# A minibinder for a Nocardia 3-hydroxylacyl-ACP dehydratase

Target dehydratase: MRFLLYDRVLEASKGESMVAVKHVSLTEDHLAAGYAGRRLLSGSLLLESMAQVAGWLVHLSTDFTVSAFLCLIDRAEIVGELPPGRAVRVEARMLGLSKRWAQLSCAAYDETRPVARIARLNYVLQDITDPAEIAAEENRFRYYSGWSLDRIRAVPGGTVSP

Starting binder, 80 residues: QHFPLDKLDKILQKLEEKGAKGDKIDIDIYVRDKGLVFPPHRPESLKPGEHEIKITLSPEDQKKVPEEEVEKITKEVLSQ

Modelled complex:
């Protein structure tokens, strides 16, 4: 078994929540560029990772039929430093979802210890009309979240019965 | 036009260079585009295409990088 050196979704419920693992490692270009003794930059990388997971929940909840533009991060709090090479558990929750917008909250943990929180993320949604583009959005999600790869246990909160 | 995470990185890097430790930071980022309406807490003063980043440092970090300097650095980076 390969050690888990890449991101994956652990649990998801459409329109409600997602739990994912994000790795803060040298394979993440942001960490490698920012960890040259800079504590604040690890917090920035955490916020970006949290926004990515929240975006995955939006795409999953809309069956990949929308593009999502992040336009607000509200009350983002960086409460801890994450050492390099640690996995972070990101929990995203849908606070509201409409045809035009989505609001989410997000939290990140090193094991049980909180390292960052975002009270609200807002996305502006636009319908995707090109079926090829919808397929491309789903393919990107499956690739980066590890959902559809040969790691068939990637969705503990969803059914893992493929 | 895009959400300004790359500018946030630059701002945070400059604050750290000025001595901020970054143990606890409160960050608010707002983007206004084309009259999009967001409930609630949307800043009323932003014009289309404008961004706002507000960073509140811990009291310890404020001793080294006062709020006025944080605002100056933020404006400088956002104006690039």
């Amino acid at each position: 078994m390969r050690f888990l050196l890449y991101d994956r979704v652990l649990e998801a419920s459409k329109g409600e929540s997602m739990v994912a693992v994000k790795h803060v490692s040298l394979t993440e270009d942001h960490l490698a560029a920012g960890y040259a003794g800079r504590r604040l930059l690890s917090g920035s990388l955490l916020l970006e990772s949290m926004a990515q997971v929240a975006g995955w929940l939006v795409h999953l909840s809309t069956d990949f039929t929308v593009s999502a533009f992040l336009c607000l991060i509200d009350r983002a709090e960086i409460v801890g430093e994450l050492p390099p090479g640690r996995a972070v558990r990101v929990e995203a929750r849908m606070l509201g979802l409409s045809k035009r917008w989505a609001q989410l909250s997000c939290a990140a943990y090193d094991e049980t210890r909180p390292v960052a929180r975002i009270a609200r993320l807002n996305y502006v949604l636009q319908d995707i009309t090109d079926p090829a583009e919808i397929a491309a959005e789903e393919n990107r999600f499956r690739y980066y979240s590890g959902w559809s790869l040969d790691r068939i246990r990637a969705v503990p909160g969803g059914t893992v019965s493929p | 036009q895009h959400f300004p995470l790359d500018k946030l990185d630059k701002i945070l890097q400059k604050l750290e260079e000025k001595g901020a430790k970054g143990d606890k930071i409160d960050i608010d980022i707002y983007v206004r585009d084309k009259g999009l309406v967001f409930p609630p807490h949307r800043p009323e003063s932003l014009k289309p295409g404008e961004h706002e980043i507000k960073i509140t440092l811990s009291p310890e970090d404020q001793k080294k990088v006062p709020e006025e300097e944080v605002e100056k650095i933020t404006k400088e980076v956002l104006s690039q």

The site on the target has a helical part and a strand part. The helical part places hydrophobic L40, L41, L47 and A51 among polar H30, R39, S44 and E48. The strand part includes most of the stretch from F69 to I78, along with W101, V124 and Q126. All structures and binding effects described here are predicted by computation, not measured in a laboratory.

## The binder's first helix

The first mutant carries L5F, and its predicted binding is far stronger than that of the starting design, which cannot be placed reliably on the target. Binder F5 lies against target L47, E48, A51, L70 and I73, spanning both parts of the site. There are no dependable leucine contacts to compare, but the larger aromatic ring plausibly fills this mostly hydrophobic pocket and anchors the helix. L5F is carried forward.

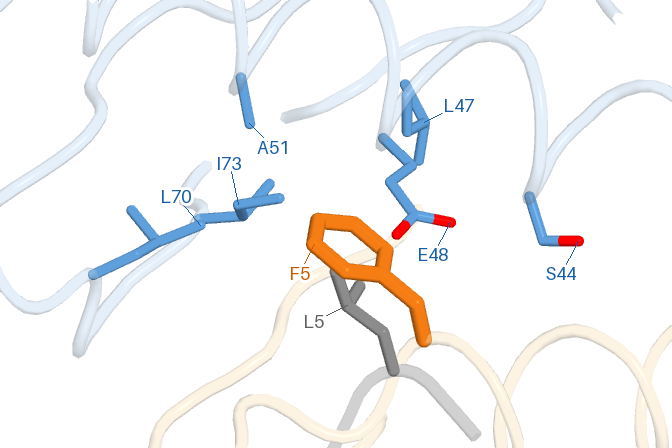
L5F, with the old side chain in gray, the new one in orange, and target S44, L47, E48, A51, L70 and I73 in blue. Throughout, dashed lines are the polar contacts of just the one model drawn; only those that persist from model to model count as bonds in the text.

Adding E16A, farther along the helix, strengthens predicted binding. The glutamate rests against target R38, whereas the alanine meets target L40. Alanine favors helices and suits a nonpolar neighbor, which may outweigh the loss of a backbone hydrogen bond from binder G22 to target R39. This substitution also stays.

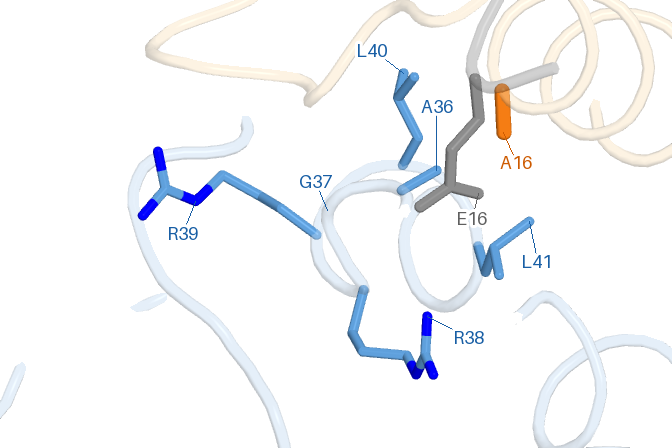
E16A beside target residues A36 through L41.

## The binder's first strand and the loop beyond it

With D26I/V37P, predicted binding is stronger again. On the binder strand, D26 holds a negative charge close to target E77; isoleucine removes that charge and leans on target R75. In the loop, binder V37 has no consistent partner, but the proline lies against target W101 and V124. Binder L36 also picks up target F69 and Q126, and binder P39 reaches target C71, while packing is lost between binder I29 and target I73 and between binder F38 and target W101.

Relief of repulsion and better loop packing are both reasonable explanations, and this mutant cannot separate them. The pair joins the best design so far.

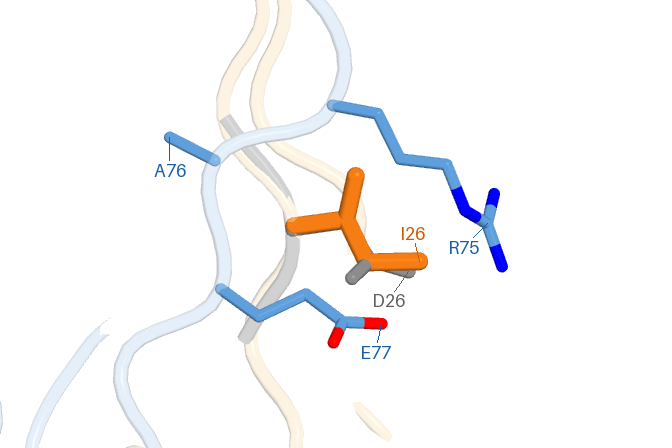
D26I with target R75, A76 and E77.

I27Y weakens predicted binding. Binder I27 touches target L47 and forms a backbone hydrogen bond with target A76. Tyrosine keeps both, adding packing against target A76 and I78 and a backbone bond to target R75. Other contacts appear too, but in the helix, binder F5, D9 and L12 lose their packing against target A51, S44 and G43, respectively. The bulky ring may gain its contacts by displacing the helix, so I27 is retained.

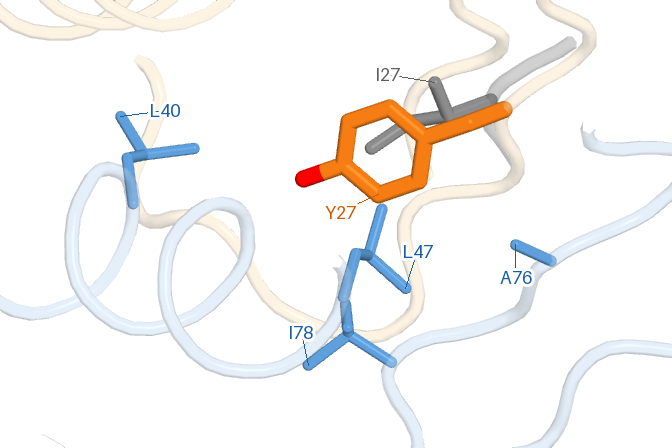
I27Y among target L40, L47, A76 and I78.

I25M leaves predicted binding about the same. Either residue lies against target L40 and I78 and pairs its backbone with that of I78. Binder I26 gains a contact with target E77, to no evident benefit. The two hydrophobic side chains seem to do the same job, and the mutant is set aside.

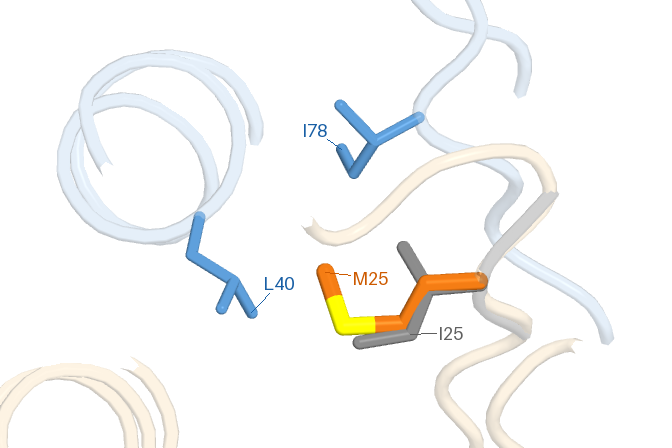
I25M with target L40 and I78.

The next mutant, I25M/V31S/R42I, is predicted to bind more strongly than the best design so far. Binder M25 again reproduces the isoleucine's contacts. Binder S31 keeps the backbone hydrogen bond to target C71 but gives up the valine's packing there. In the loop, binder R42 has no settled contact, while I42 lies against target L72. Binder I26, I29 and P39 also gain packing against target E77, I73 and V124, respectively.

The new hydrophobic contact at binder position 42 is an attractive explanation, but R42I is not tested alone. All three substitutions are carried forward.

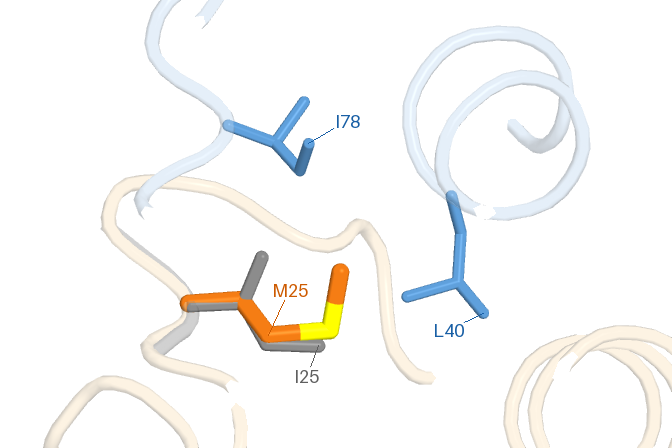
I25M in the triple mutant, with target L40 and I78.

## Contacts with target L40, I78 and I73

Predicted binding is weaker with L15W. Binder L15, in the helix, sits against target L40, which the tryptophan only grazes. Binder M25 also loses both its packing and its backbone hydrogen bond with target I78. The indole is probably too bulky to take the leucine's place and disturbs the strand as well. L15 stays.

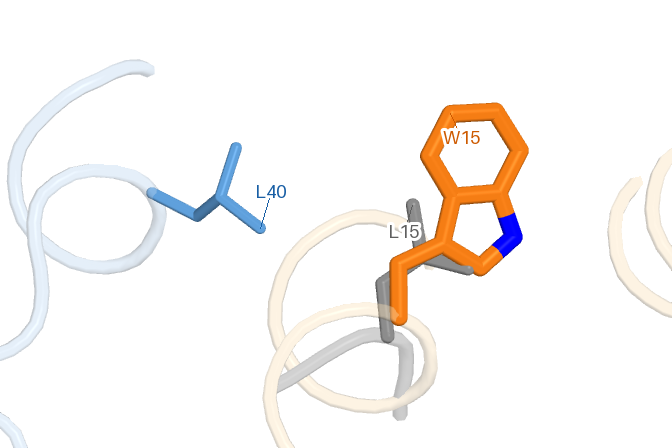
L15W next to target L40.

The reversal M25I makes no appreciable difference to predicted binding. Isoleucine preserves the backbone bond and packing with target I78, though it lacks the methionine's contact with target L40, and binder I26 parts from target E77. This suggests that the triple mutant owes its gain to V31S, R42I or both. The best design so far keeps M25.

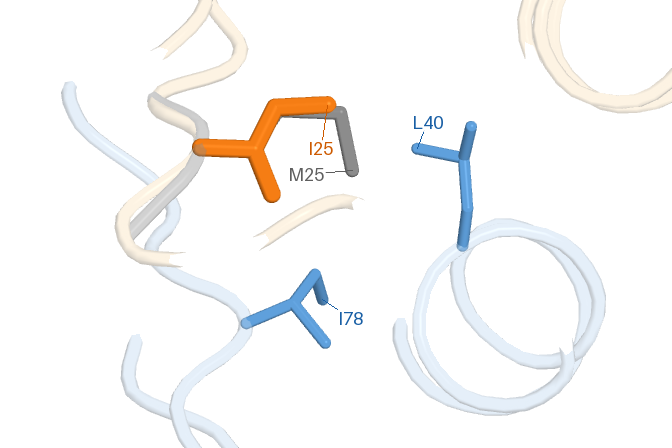
M25I with target L40 and I78.

I29M, farther along the strand, is likewise neutral for predicted binding. Both residues lie against target I73 and hydrogen-bond to its backbone. Elsewhere, the changes run both ways: target S44 gains a hydrogen bond from the binder F5 backbone and loses one from binder D9, binder A16 shifts from target L41 to L40, and binder M25 loses its backbone bond to target I78. Methionine appears to be an adequate replacement with no advantage, and I29 remains.

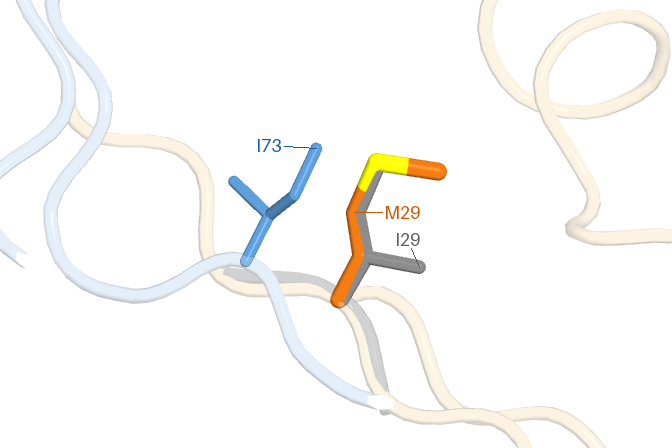
I29M against target I73.

## The binder's N-terminal region

For F5W/P39A, predicted binding is essentially unchanged. Tryptophan meets the same target residues as the phenylalanine, so this pocket seems able to accept a larger ring. Binder A39 keeps the proline's contact with target C71 but not with target V124. Binder I42 gains target C71, while binder I29 loses its packing against target I73. The substitutions could each be neutral or could offset each other, and neither is adopted.

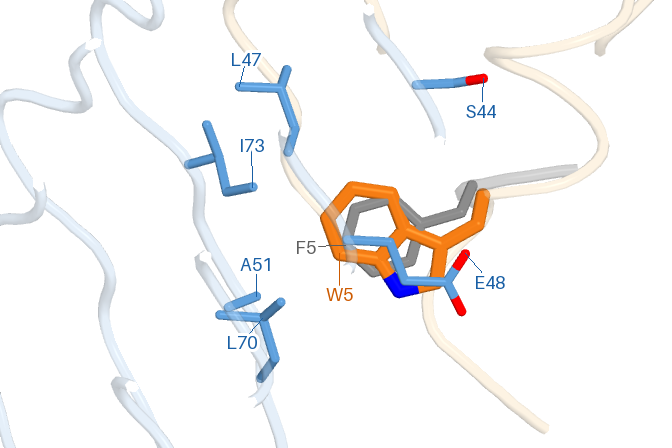
F5W among target S44, L47, E48, A51, L70 and I73.

F3D/F5Y/K21E makes predicted binding far weaker. Binder F3 lies along target L70, C71, L72 and I73, whereas aspartate makes no lasting contact. Binder Y5 retains target L47, E48 and I73 but loses A51 and L70, and binder I42 comes away from target L72. Binder position 21 only brushes target A36, R39 and L40 with either charge.

The contacts point toward binder positions 3 and 5, where a carboxylate and a hydroxyl would be costly to bury against nonpolar surface, although each substitution's share is unknown. The mutant is discarded.

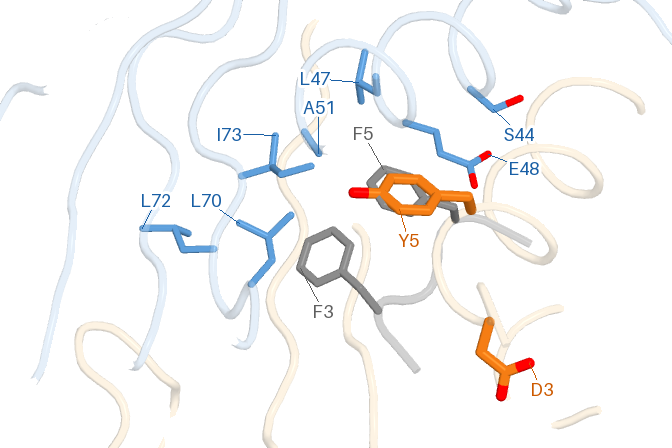
F5Y and F3D with target S44, L47, E48, A51, L70, L72 and I73.

Predicted binding holds about level with D9Q. Binder D9 hydrogen-bonds to target H30 and S44. Glutamine keeps the bond to target H30 and still touches S44, but its other bond goes to the backbone of target L41. The binder F5 backbone takes over the bond to target S44, and binder A16 gains target L40. On the strand, binder M25 loses target I78 and binder I27 loses target L47. Gains and losses appear to balance, and D9 is kept.

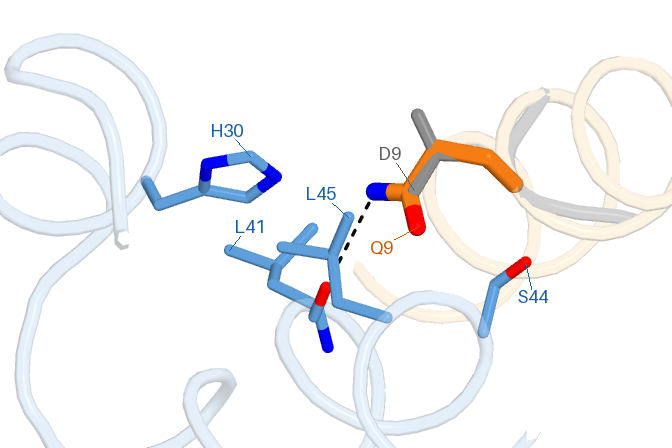
D9Q with target H30, L41, S44 and L45.

D9E/D28M also has little effect on predicted binding. The longer binder E9 bonds to target H30 but no longer engages target S44. Binder D28 sits near the like charge of target D74 and hydrogen-bonds to the backbone of target R75; methionine removes both features and only skims target I73 and D74. Binder A16 gains target L40, while binder M25, I27 and I29 each give up some contact. Reduced repulsion may compensate for these losses, but the pair is not carried forward.

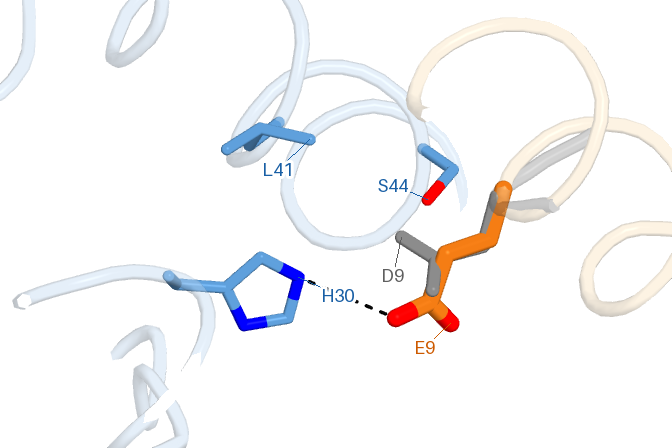
D9E with target H30, L41 and S44.

## The binder's loops and adjoining strand

I29F/F38V/H41L gives weaker predicted binding. Binder F29 keeps the isoleucine's backbone bond and packing with target I73, and binder position 38 has no regular partner before or after. Binder H41 lightly touches target L72, Q103 and N122, whereas leucine settles against target R120. Packing is lost between binder D9 and target S44 and between binder I26 and target E77. These modest changes do not clearly explain the decline, and none of the substitutions is kept.

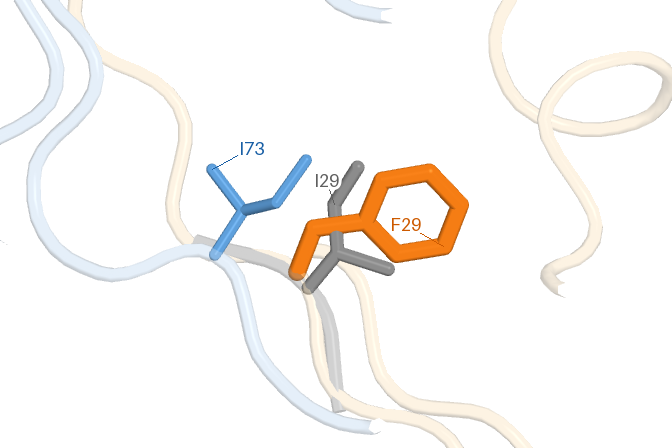
I29F against target I73.

Predicted binding also weakens with F3H/D23E. Histidine, though aromatic, is more polar than phenylalanine and does not maintain its contacts with target L70 through I73. Binder D23 forms a salt bridge with target R39, but glutamate scarcely touches that arginine despite having the same charge. Binder I26 also loses target E77. Either the lost hydrophobic cover or the lost salt bridge could account for the result, so F3 and D23 remain.

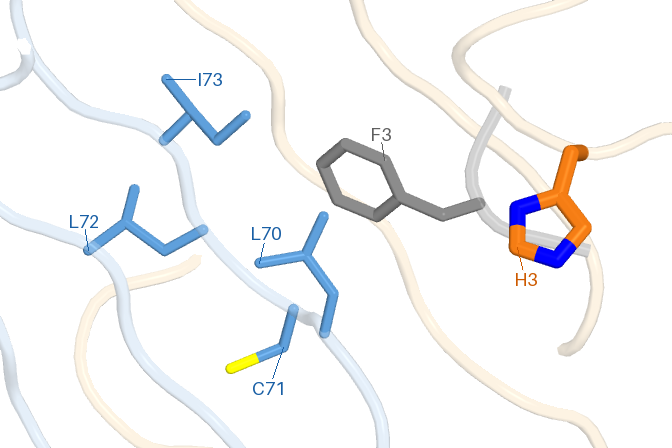
F3H with target L70, C71, L72 and I73.

A20M produces no clear change in predicted binding. Binder A20 is only in marginal contact with target L40, and methionine is equally marginal against target Y35. Binder D9 gains a hydrogen bond to target S42, and binder D23 gains a backbone bond to target G80 while approaching the like charge of target E81. Meanwhile, binder L12 loses target L40, and binder Q13 and A16 lose target L41. The longer side chain seems to find no pocket, and A20 stays.

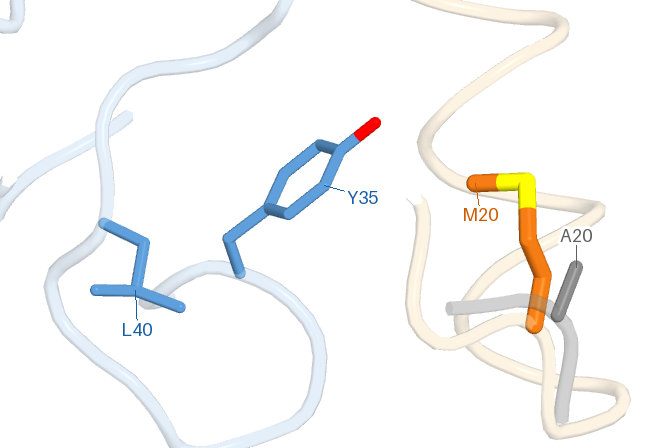
A20M near target Y35 and L40.

## The whole interface

The best design overall is L5F/E16A/I25M/D26I/V31S/V37P/R42I, whose predicted binding is far stronger than that of the starting design.

Its sequence: QHFPFDKLDKILQKLAEKGAKGDKMIIDIYSRDKGLPFPPHIPESLKPGEHEIKITLSPEDQKKVPEEEVEKITKEVLSQ

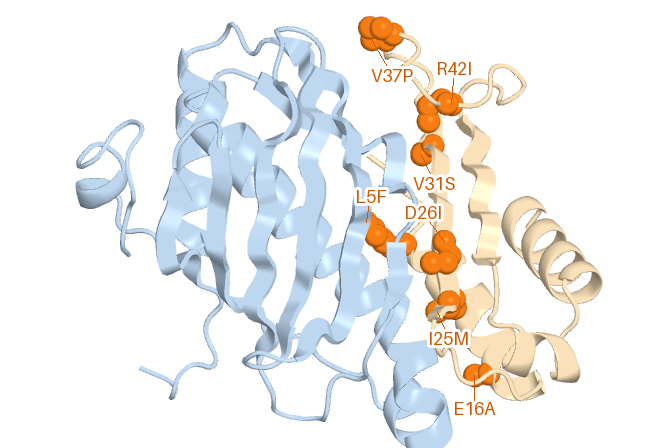
The final complex, with the target in pale blue, the binder in pale orange, and side chains that differ from the start as orange spheres.

The predictions favor a binder that covers the target's hydrophobic surface and pairs a strand with its backbone. The clearest preference is for a large, nonpolar aromatic residue at binder position 5, against target L47, A51, L70 and I73. Phenylalanine does far better than leucine, and tryptophan is tolerated alongside P39A. Binder F3 extends this cover over target L70 through I73. Along the binder helix, the favored residues are a hydrogen-bonding side chain at 9 for target H30, leucine at 15 for target L40, and alanine over glutamate at 16.

In the modelled complex, binder positions 25, 27, 29 and 31 form backbone hydrogen bonds with target I78, A76, I73 and C71, respectively. Isoleucine or methionine serves at 25 and 29, and isoleucine at 27. The favored design also has binder D23 opposite target R39, an uncharged residue at 26 beside target E77, and a loop whose nonpolar residues cover target F69, L72, W101 and V124, though the evidence for these features comes from combined substitutions.

The predictions argue against bulky rings at binder positions 15 and 27 and, less directly, against added polarity at 3 and 5. They favor side chains that fit while leaving the helix and strand in place, since extra contacts at one position can come at the expense of others.